User: The target is a VOC domain-containing protein.

Target sequence: MFSHVMLGTDNVEESKKFYDSIMKVLGYSEGVIDPKGRCMYRSESAVFLLTKPINGELASHGNGMTIGFSASTPELVDRWHETGVNNGGTTCEEPPGIRGSGARKLYLAYLRDPSGNKICATHIIINES

Starting minibinder: SILMNAVDTVVEMMSKQTGFSADFLRLMRLNDDGTETEQEAYEYMYEWAKMLREDAEKKGNKEGVAAYQEMIEILEKGHKASQ

Modelled complex:
Amino acid sequence: MFSHVMLGTDNVEESKKFYDSIMKVLGYSEGVIDPKGRCMYRSESAVFLLTKPINGELASHGNGMTIGFSASTPELVDRWHETGVNNGGTTCEEPPGIRGSGARKLYLAYLRDPSGNKICATHIIINES
Amino acid sequence: SILMNAVDTVVEMMSKQTGFSADFLRLMRLNDDGTETEQEAYEYMYEWAKMLREDAEKKGNKEGVAAYQEMIEILEKGHKASQ
């Protein structure tokens, strides 16, 4: 679906420290900084990036935007959230836990990154037996 | 051109070393308006290879240092030959 997703920050190194900590929980390598000062995290199919705005103005978060990361277990969602809070992130929304009912439930956690961007770690719970 | 042959070789090497696709590396290299000169393409890859070599040195990654050093040398040779 996505080629890449790019979020704004006023301090790429600060954001890199935060994202390195939480992306490691999800199994990603540390961010790579390019010659334009952008920090990049690679998945098999997409790249997540952190950048200063190209127009030179202060970064802002998008009101109503959320970027969701897949997590392979509920335990990783919990660790992702705790790690984020301990490394400069802020909890937001409801605490980590189950959302939904029936056979397909979600295990979710929400954070705001140091720039105020809202992010989520998501695990889909499938009850097949 | 001689310069772009060196740049394209290094794009493929860097793609292998970092795991970013070659197409993604070329995309991120473009100016904000989607343009690029041969000199700009060279400078981006050259600076990044140097940054990645430095990072590999700090981390004690000898294989990475050697790989990025080879990329630097390919780019320097191609740039010199293009002048």
């Amino acid at each position: 679906m996505f080629s890449h997703v790019m979020l704004g920050t006023d301090n790429v190194e600060e954001s890199k420290k935060f994202y390195d900590s939480i992306m490691k929980v999800l199994g990603y390598s540390e961010g790579v900084i390019d010659p334009k000062g952008r920090c990049m995290y690679r998945s098999e199919s997409a790249v997540f990036l952190l950048t200063k705005p190209i127009n030179g103005e202060l970064a802002s978060h998008g009101n109503g935007m959320t970027i969701g990361f897949s997590a392979s277990t509920p335990e990783l969602v919990d660790r992702w959230h705790e790690t984020g809070v301990n490394n400069g992130g802020t909890t937001c929304e409801e605490p980590p836990g189950i959302r939904g009912s029936g056979a397909r439930k979600l295990y979710l956690a929400y954070l705001r990154d140091p720039s105020g961007n809202k992010i989520c770690a998501t695990h889909i719970i499938i009850n097949e037996s | 051109s001689i310069l772009m042959n060196a740049v394209d070789t290094v794009v493929e090497m860097m793609s292998k070393q970092t795991g970013f696709s070659a197409d993604f590396l070329r995309l991120m290299r473009l100016n904000d308006d989607g343009t690029e000169t041969e000199q700009e393409a060279y400078e981006y890859m050259y600076e990044w290879a140097k940054m990645l070599r430095e990072d590999a040195e700090k981390k004690g990654n000898k294989e990475g240092v050697a790989a990025y050093q080879e990329m630097i040398e390919i780019l320097e040779k191609g740039h010199k030959a293009s002048q």

Expert: Every structure and effect here comes from computational prediction, with nothing measured in a lab.

User: The first candidate carries the binder edits T18S/F24L. What happens?

Expert: T18, in helix 1, grazes target R42, while F24, in helix 2, rests against target H4, M40, V47 and L49. Predicted binding is weaker, so the starting sequence remains the working design. The candidate has no reliable modelled placement. Leucine may fill the ring's space poorly, but the two edits cannot be separated.

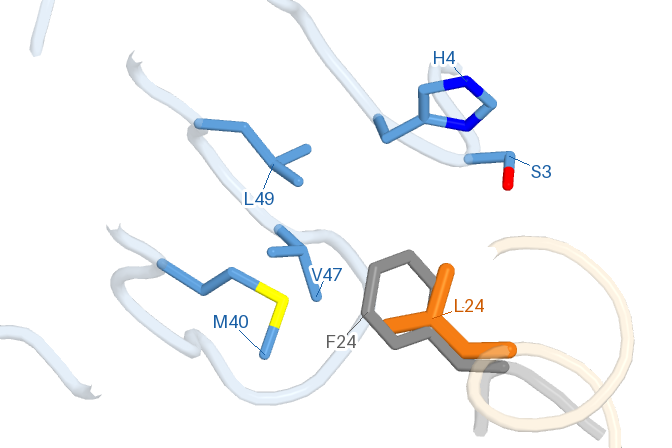
F24L is shown beside target S3, H4, M40, V47 and L49, with the old side chain gray, the new one orange and target residues blue. In every panel, a dashed line is a polar contact in that particular model; the text counts only contacts that most of the models share.

User: What about L27K?

Expert: L27, in helix 2, only brushes target H4. The edit strengthens predicted binding and joins the working design. K27 hydrogen-bonds to that histidine, which probably outweighs binder M28 losing its packing against target L49.

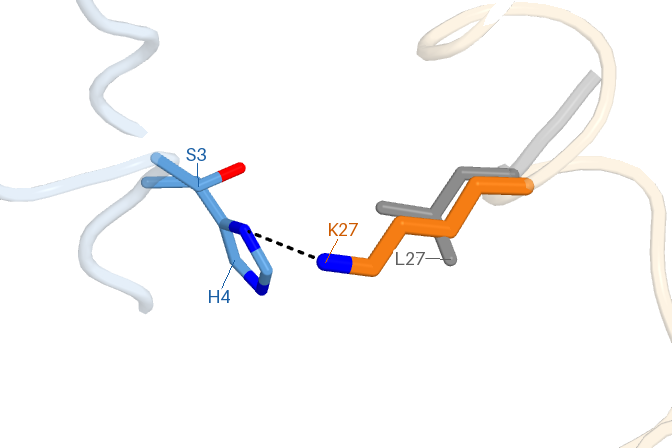
L27K is shown with target S3 and H4.

User: How does F24E fare?

Expert: F24 covers the target's H4, M40, V47 and L49. Predicted binding is far weaker, and phenylalanine stays. Glutamate merely skims target R42 and V47, and nearby binder contacts rearrange. A charged group likely suits this mostly hydrophobic strand surface badly.

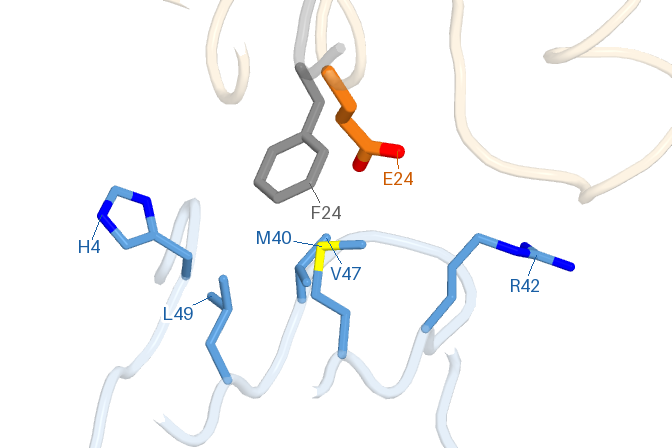
F24E appears among target H4, M40, R42, V47 and L49.

User: And F24M/K59R?

Expert: F24 sits on that same patch, and K59, in helix 3, forms a salt bridge with target E30. Predicted binding is about unchanged, so neither edit is kept. R59 preserves the bridge, while M24 packs only against target V47. Binder M28 trades packing on target R38 for L49, which might compensate.

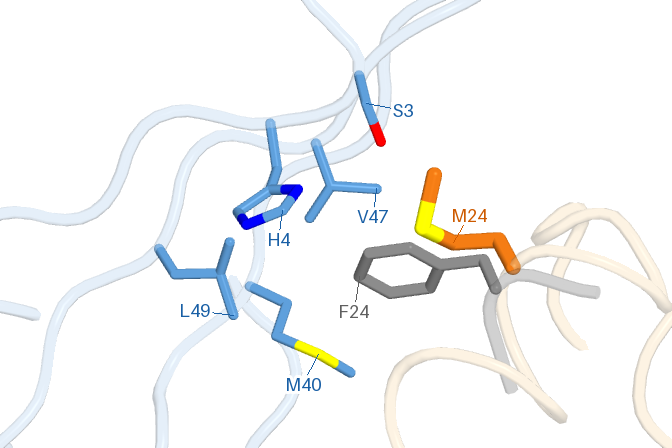
F24M is drawn with target S3, H4, M40, V47 and L49.

User: What does L30K/D32S do?

Expert: In this binder loop, L30 makes a backbone hydrogen bond to target K36, and D32 lies against target I54. Modelled binding becomes stronger, and the working design takes both edits. K30 keeps the backbone bond, while S32 hardly reaches the isoleucine. Removing a charge beside a hydrophobic residue may help, though neither edit can be credited alone.

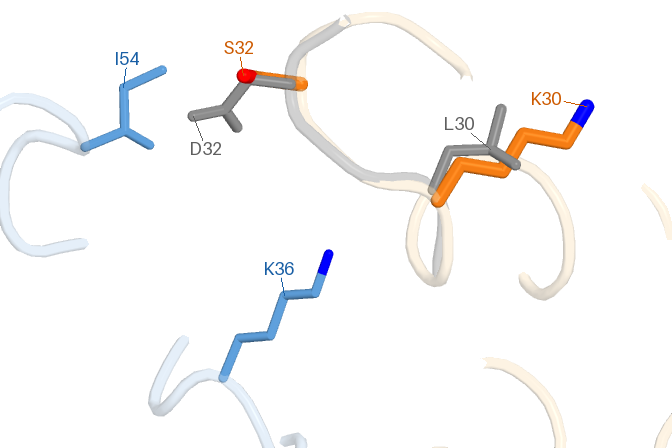
L30K/D32S is shown with target K36 and I54.

User: What if that serine changes, with S32N?

Expert: S32 has only marginal contact with target I54. Predicted binding holds about level, and serine stays. Asparagine makes similarly faint contact, suggesting little preference between these small polar residues.

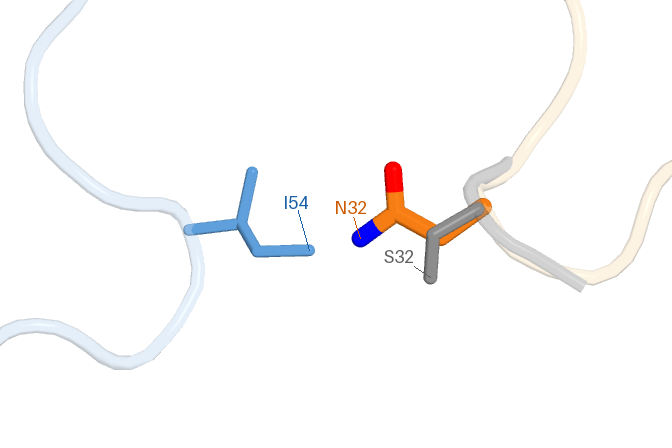
S32N appears beside target I54.

User: How about F24M/N31Q?

Expert: F24 lies on target H4, M40, V47 and L49, and the binder's loop residue N31 grazes target K36. This candidate is predicted to bind more weakly and is set aside. Q31 still grazes the lysine, while M24 retains only target V47. Reduced packing is a plausible cause, but F24M was tolerated alongside K59R, so the accompanying edits may matter.

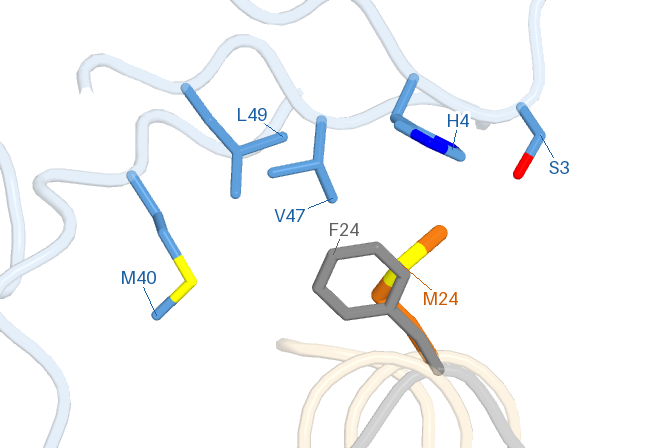
F24M is shown against target S3, H4, M40, V47 and L49.

User: What comes of M51Y?

Expert: M51, in helix 3, nestles against target I33, D34 and P35. Predicted binding weakens, so methionine remains. Tyrosine keeps just a light touch on target I33, perhaps because a rigid ring cannot follow this surface as a flexible chain does.

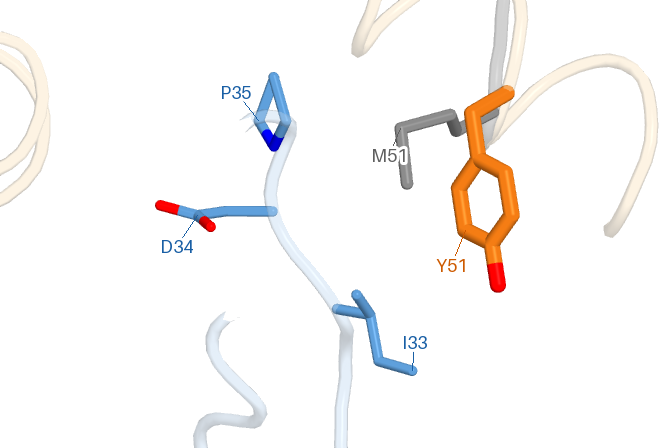
M51Y is drawn with target I33, D34 and P35.

User: And S32D/Y44V?

Expert: S32 brushes target I54. Y44, in helix 3, hydrogen-bonds to target D34 and lies along D34, P35 and K36. Computed binding is much weaker, and both edits are dropped. No dependable pose emerges. Losing the tyrosine is the likelier cause, since earlier working designs carried D32, but this pair does not isolate it.

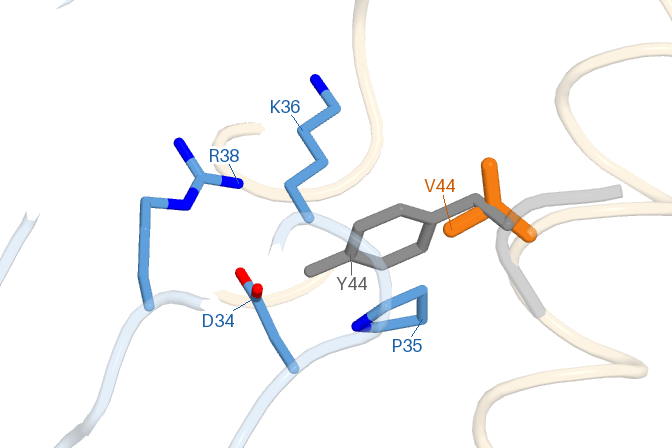
Y44V appears with target D34, P35, K36 and R38.

User: What is the effect of G19D?

Expert: G19, in a binder loop, hydrogen-bonds through its backbone to target R42. Predicted binding weakens sharply, so glycine is retained. D19 keeps that bond and adds packing on the arginine, but binder F24 loses target L49, and binder W48 loses its hydrogen bond to target I33. The loop may need glycine's backbone freedom to seat the binder.

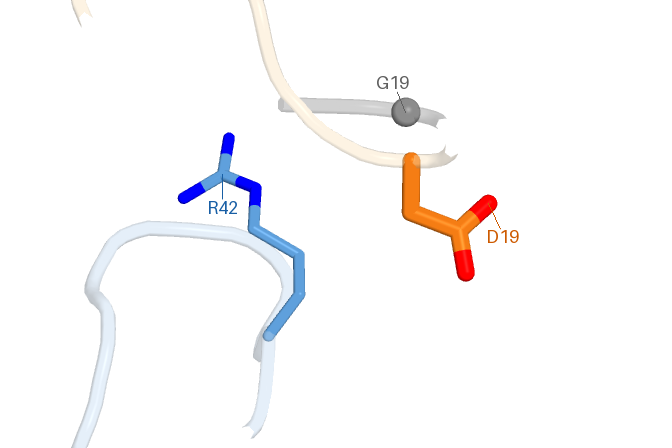
G19D is shown beside target R42.

User: What happens with F20Q/W48V?

Expert: The binder's loop residue F20 contacts target V32, M40, R42 and V47. W48, in helix 3, covers target V32, D34, P35 and M40 and hydrogen-bonds to the I33 backbone. The prediction is far weaker binding, leaving the working design as it is. The candidate cannot be placed with confidence. Removing both rings probably strips away much hydrophobic packing, though each edit's share is unknown.

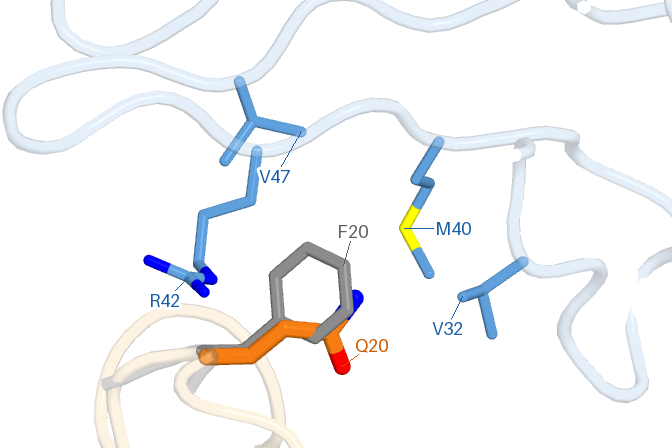
F20Q, laid onto the earlier design's pose, is shown with target V32, M40, R42 and V47.

User: How does Y44R do?

Expert: Y44 spans target D34, P35 and K36, hydrogen-bonding to the aspartate. Binding is predicted to be much weaker, and tyrosine stays. There is no trustworthy pose to inspect. Arginine could in principle pair with target D34, so the result suggests that the ring's fit matters, consistent with the valine candidate.

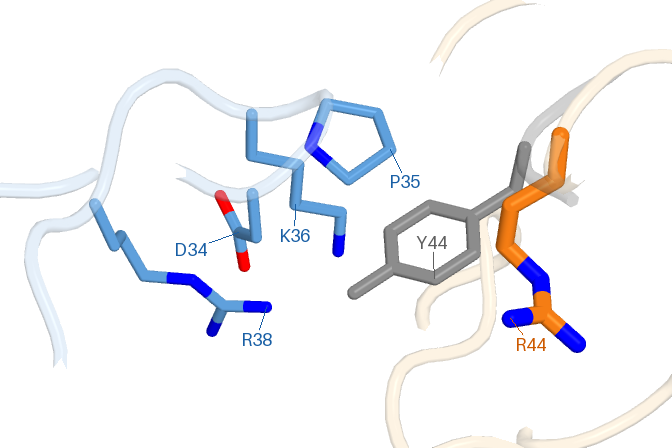
Y44R is drawn with target D34, P35, K36 and R38.

User: And R29E?

Expert: R29, in helix 2, makes a backbone hydrogen bond to target K36. Modelled binding comes out weaker, so the edit is discarded. E29 loses the bond and scarcely meets the lysine despite their opposite charges, possibly because the backbone shifts.

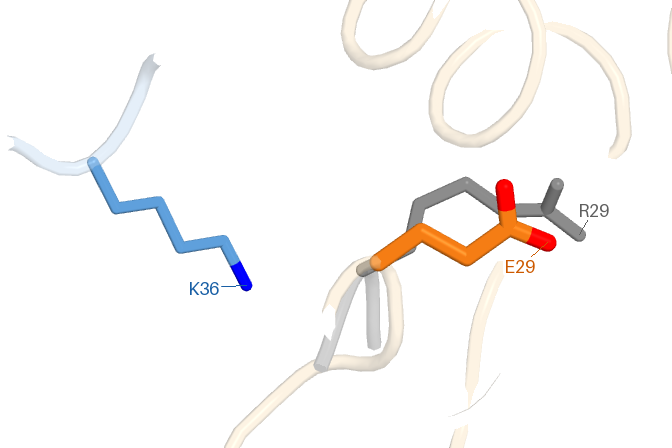
R29E appears beside target K36.

User: What follows from G19Y/F24I?

Expert: G19 bonds through its backbone to target R42, and F24 covers target H4, M40, V47 and L49. Predicted binding is far weaker, so neither edit is adopted. Y19 keeps the bond and rests on the arginine, but I24 holds only target V47. Binder W48 and M51 also lose their hydrogen bond and packing, respectively, with target I33. A stiffer loop, the missing phenylalanine ring or both could be responsible.

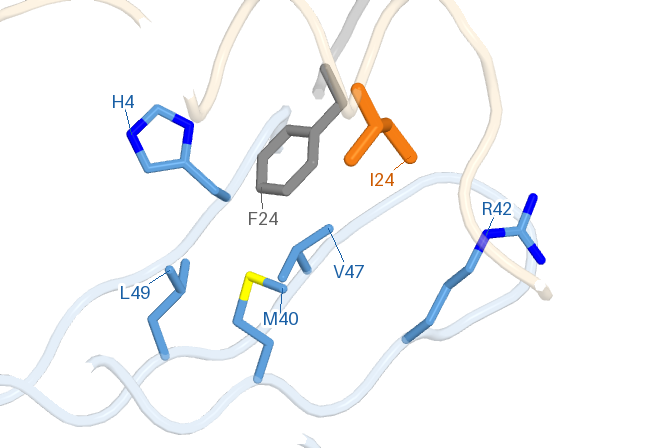
F24I is shown with target H4, M40, R42, V47 and L49.

User: What about M28W?

Expert: M28, in helix 2, leans on target R38 and makes backbone hydrogen bonds to target K36 and R38. Weaker binding is predicted, and methionine is kept. Tryptophan reaches target H4, M6, R38 and L49, but the K36 bond disappears and binder F24 loses target L49. Its bulk seems to displace contacts more useful than those it adds.

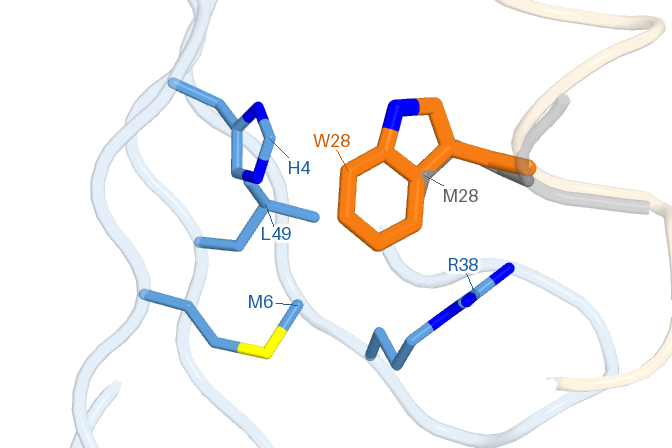
M28W is drawn among target H4, M6, R38 and L49.

User: How does W48F fare?

Expert: W48 lies over target V32, D34, P35 and M40 and hydrogen-bonds to the backbone of target I33. Predicted binding is stronger, and the edit enters the working design. Phenylalanine gives up the hydrogen bond but keeps the same packing partners. The contacts alone do not explain the gain, though the smaller ring may fit more comfortably.

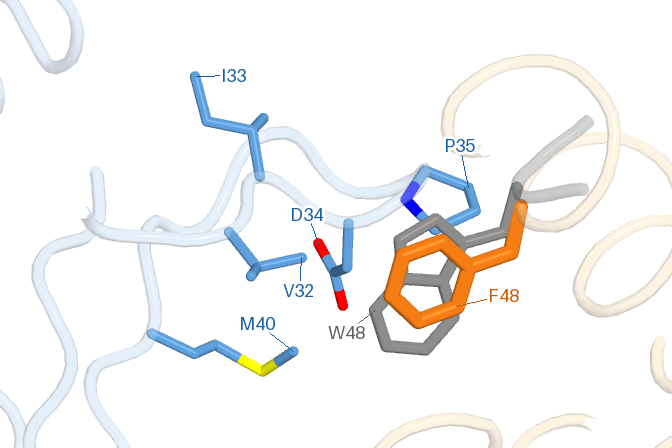
W48F appears with target V32, I33, D34, P35 and M40.

User: Which design is best overall?

Expert: The working design with L27K/L30K/D32S/W48F. Its predicted binding is far stronger than the starting design's, and its interface is modelled with confidence.

Final sequence: SILMNAVDTVVEMMSKQTGFSADFLRKMRKNSDGTETEQEAYEYMYEFAKMLREDAEKKGNKEGVAAYQEMIEILEKGHKASQ

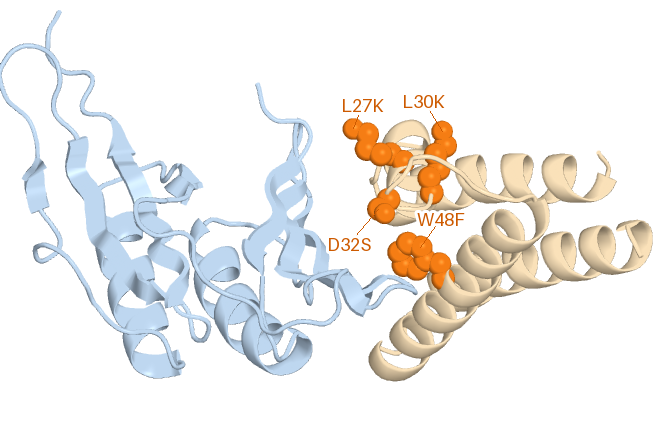
The whole final complex shows the target in pale blue and the binder in pale orange, with side chains that differ from the start as orange spheres.

User: What does this target want from a binder?

Expert: The predictions favor aromatic rings on the target's strands and the adjoining loop. Binder F20 and F24 cover the hydrophobic patch around target M40 and V47, while binder Y44 and F48 sit along target D34 and P35. Phenylalanine is preferred to tryptophan at binder position 48, and methionine to the rings tried at 28 and 51.

Around that core, they favor binder G19 beside target R42, binder K27 bonding to target H4, and backbone hydrogen bonds from binder positions 28 to 30 to target K36. Binder K30 and S32 help as a pair, and either lysine or arginine at binder position 59 bridges to target E30.

They argue against replacing binder G19 or Y44, removing the rings at 20 and 48 together, or swapping F24 for a nonaromatic residue, especially glutamate. Opposite charge alone is a poor guide: acidic edits beside target R42 and K36 both weaken predicted binding.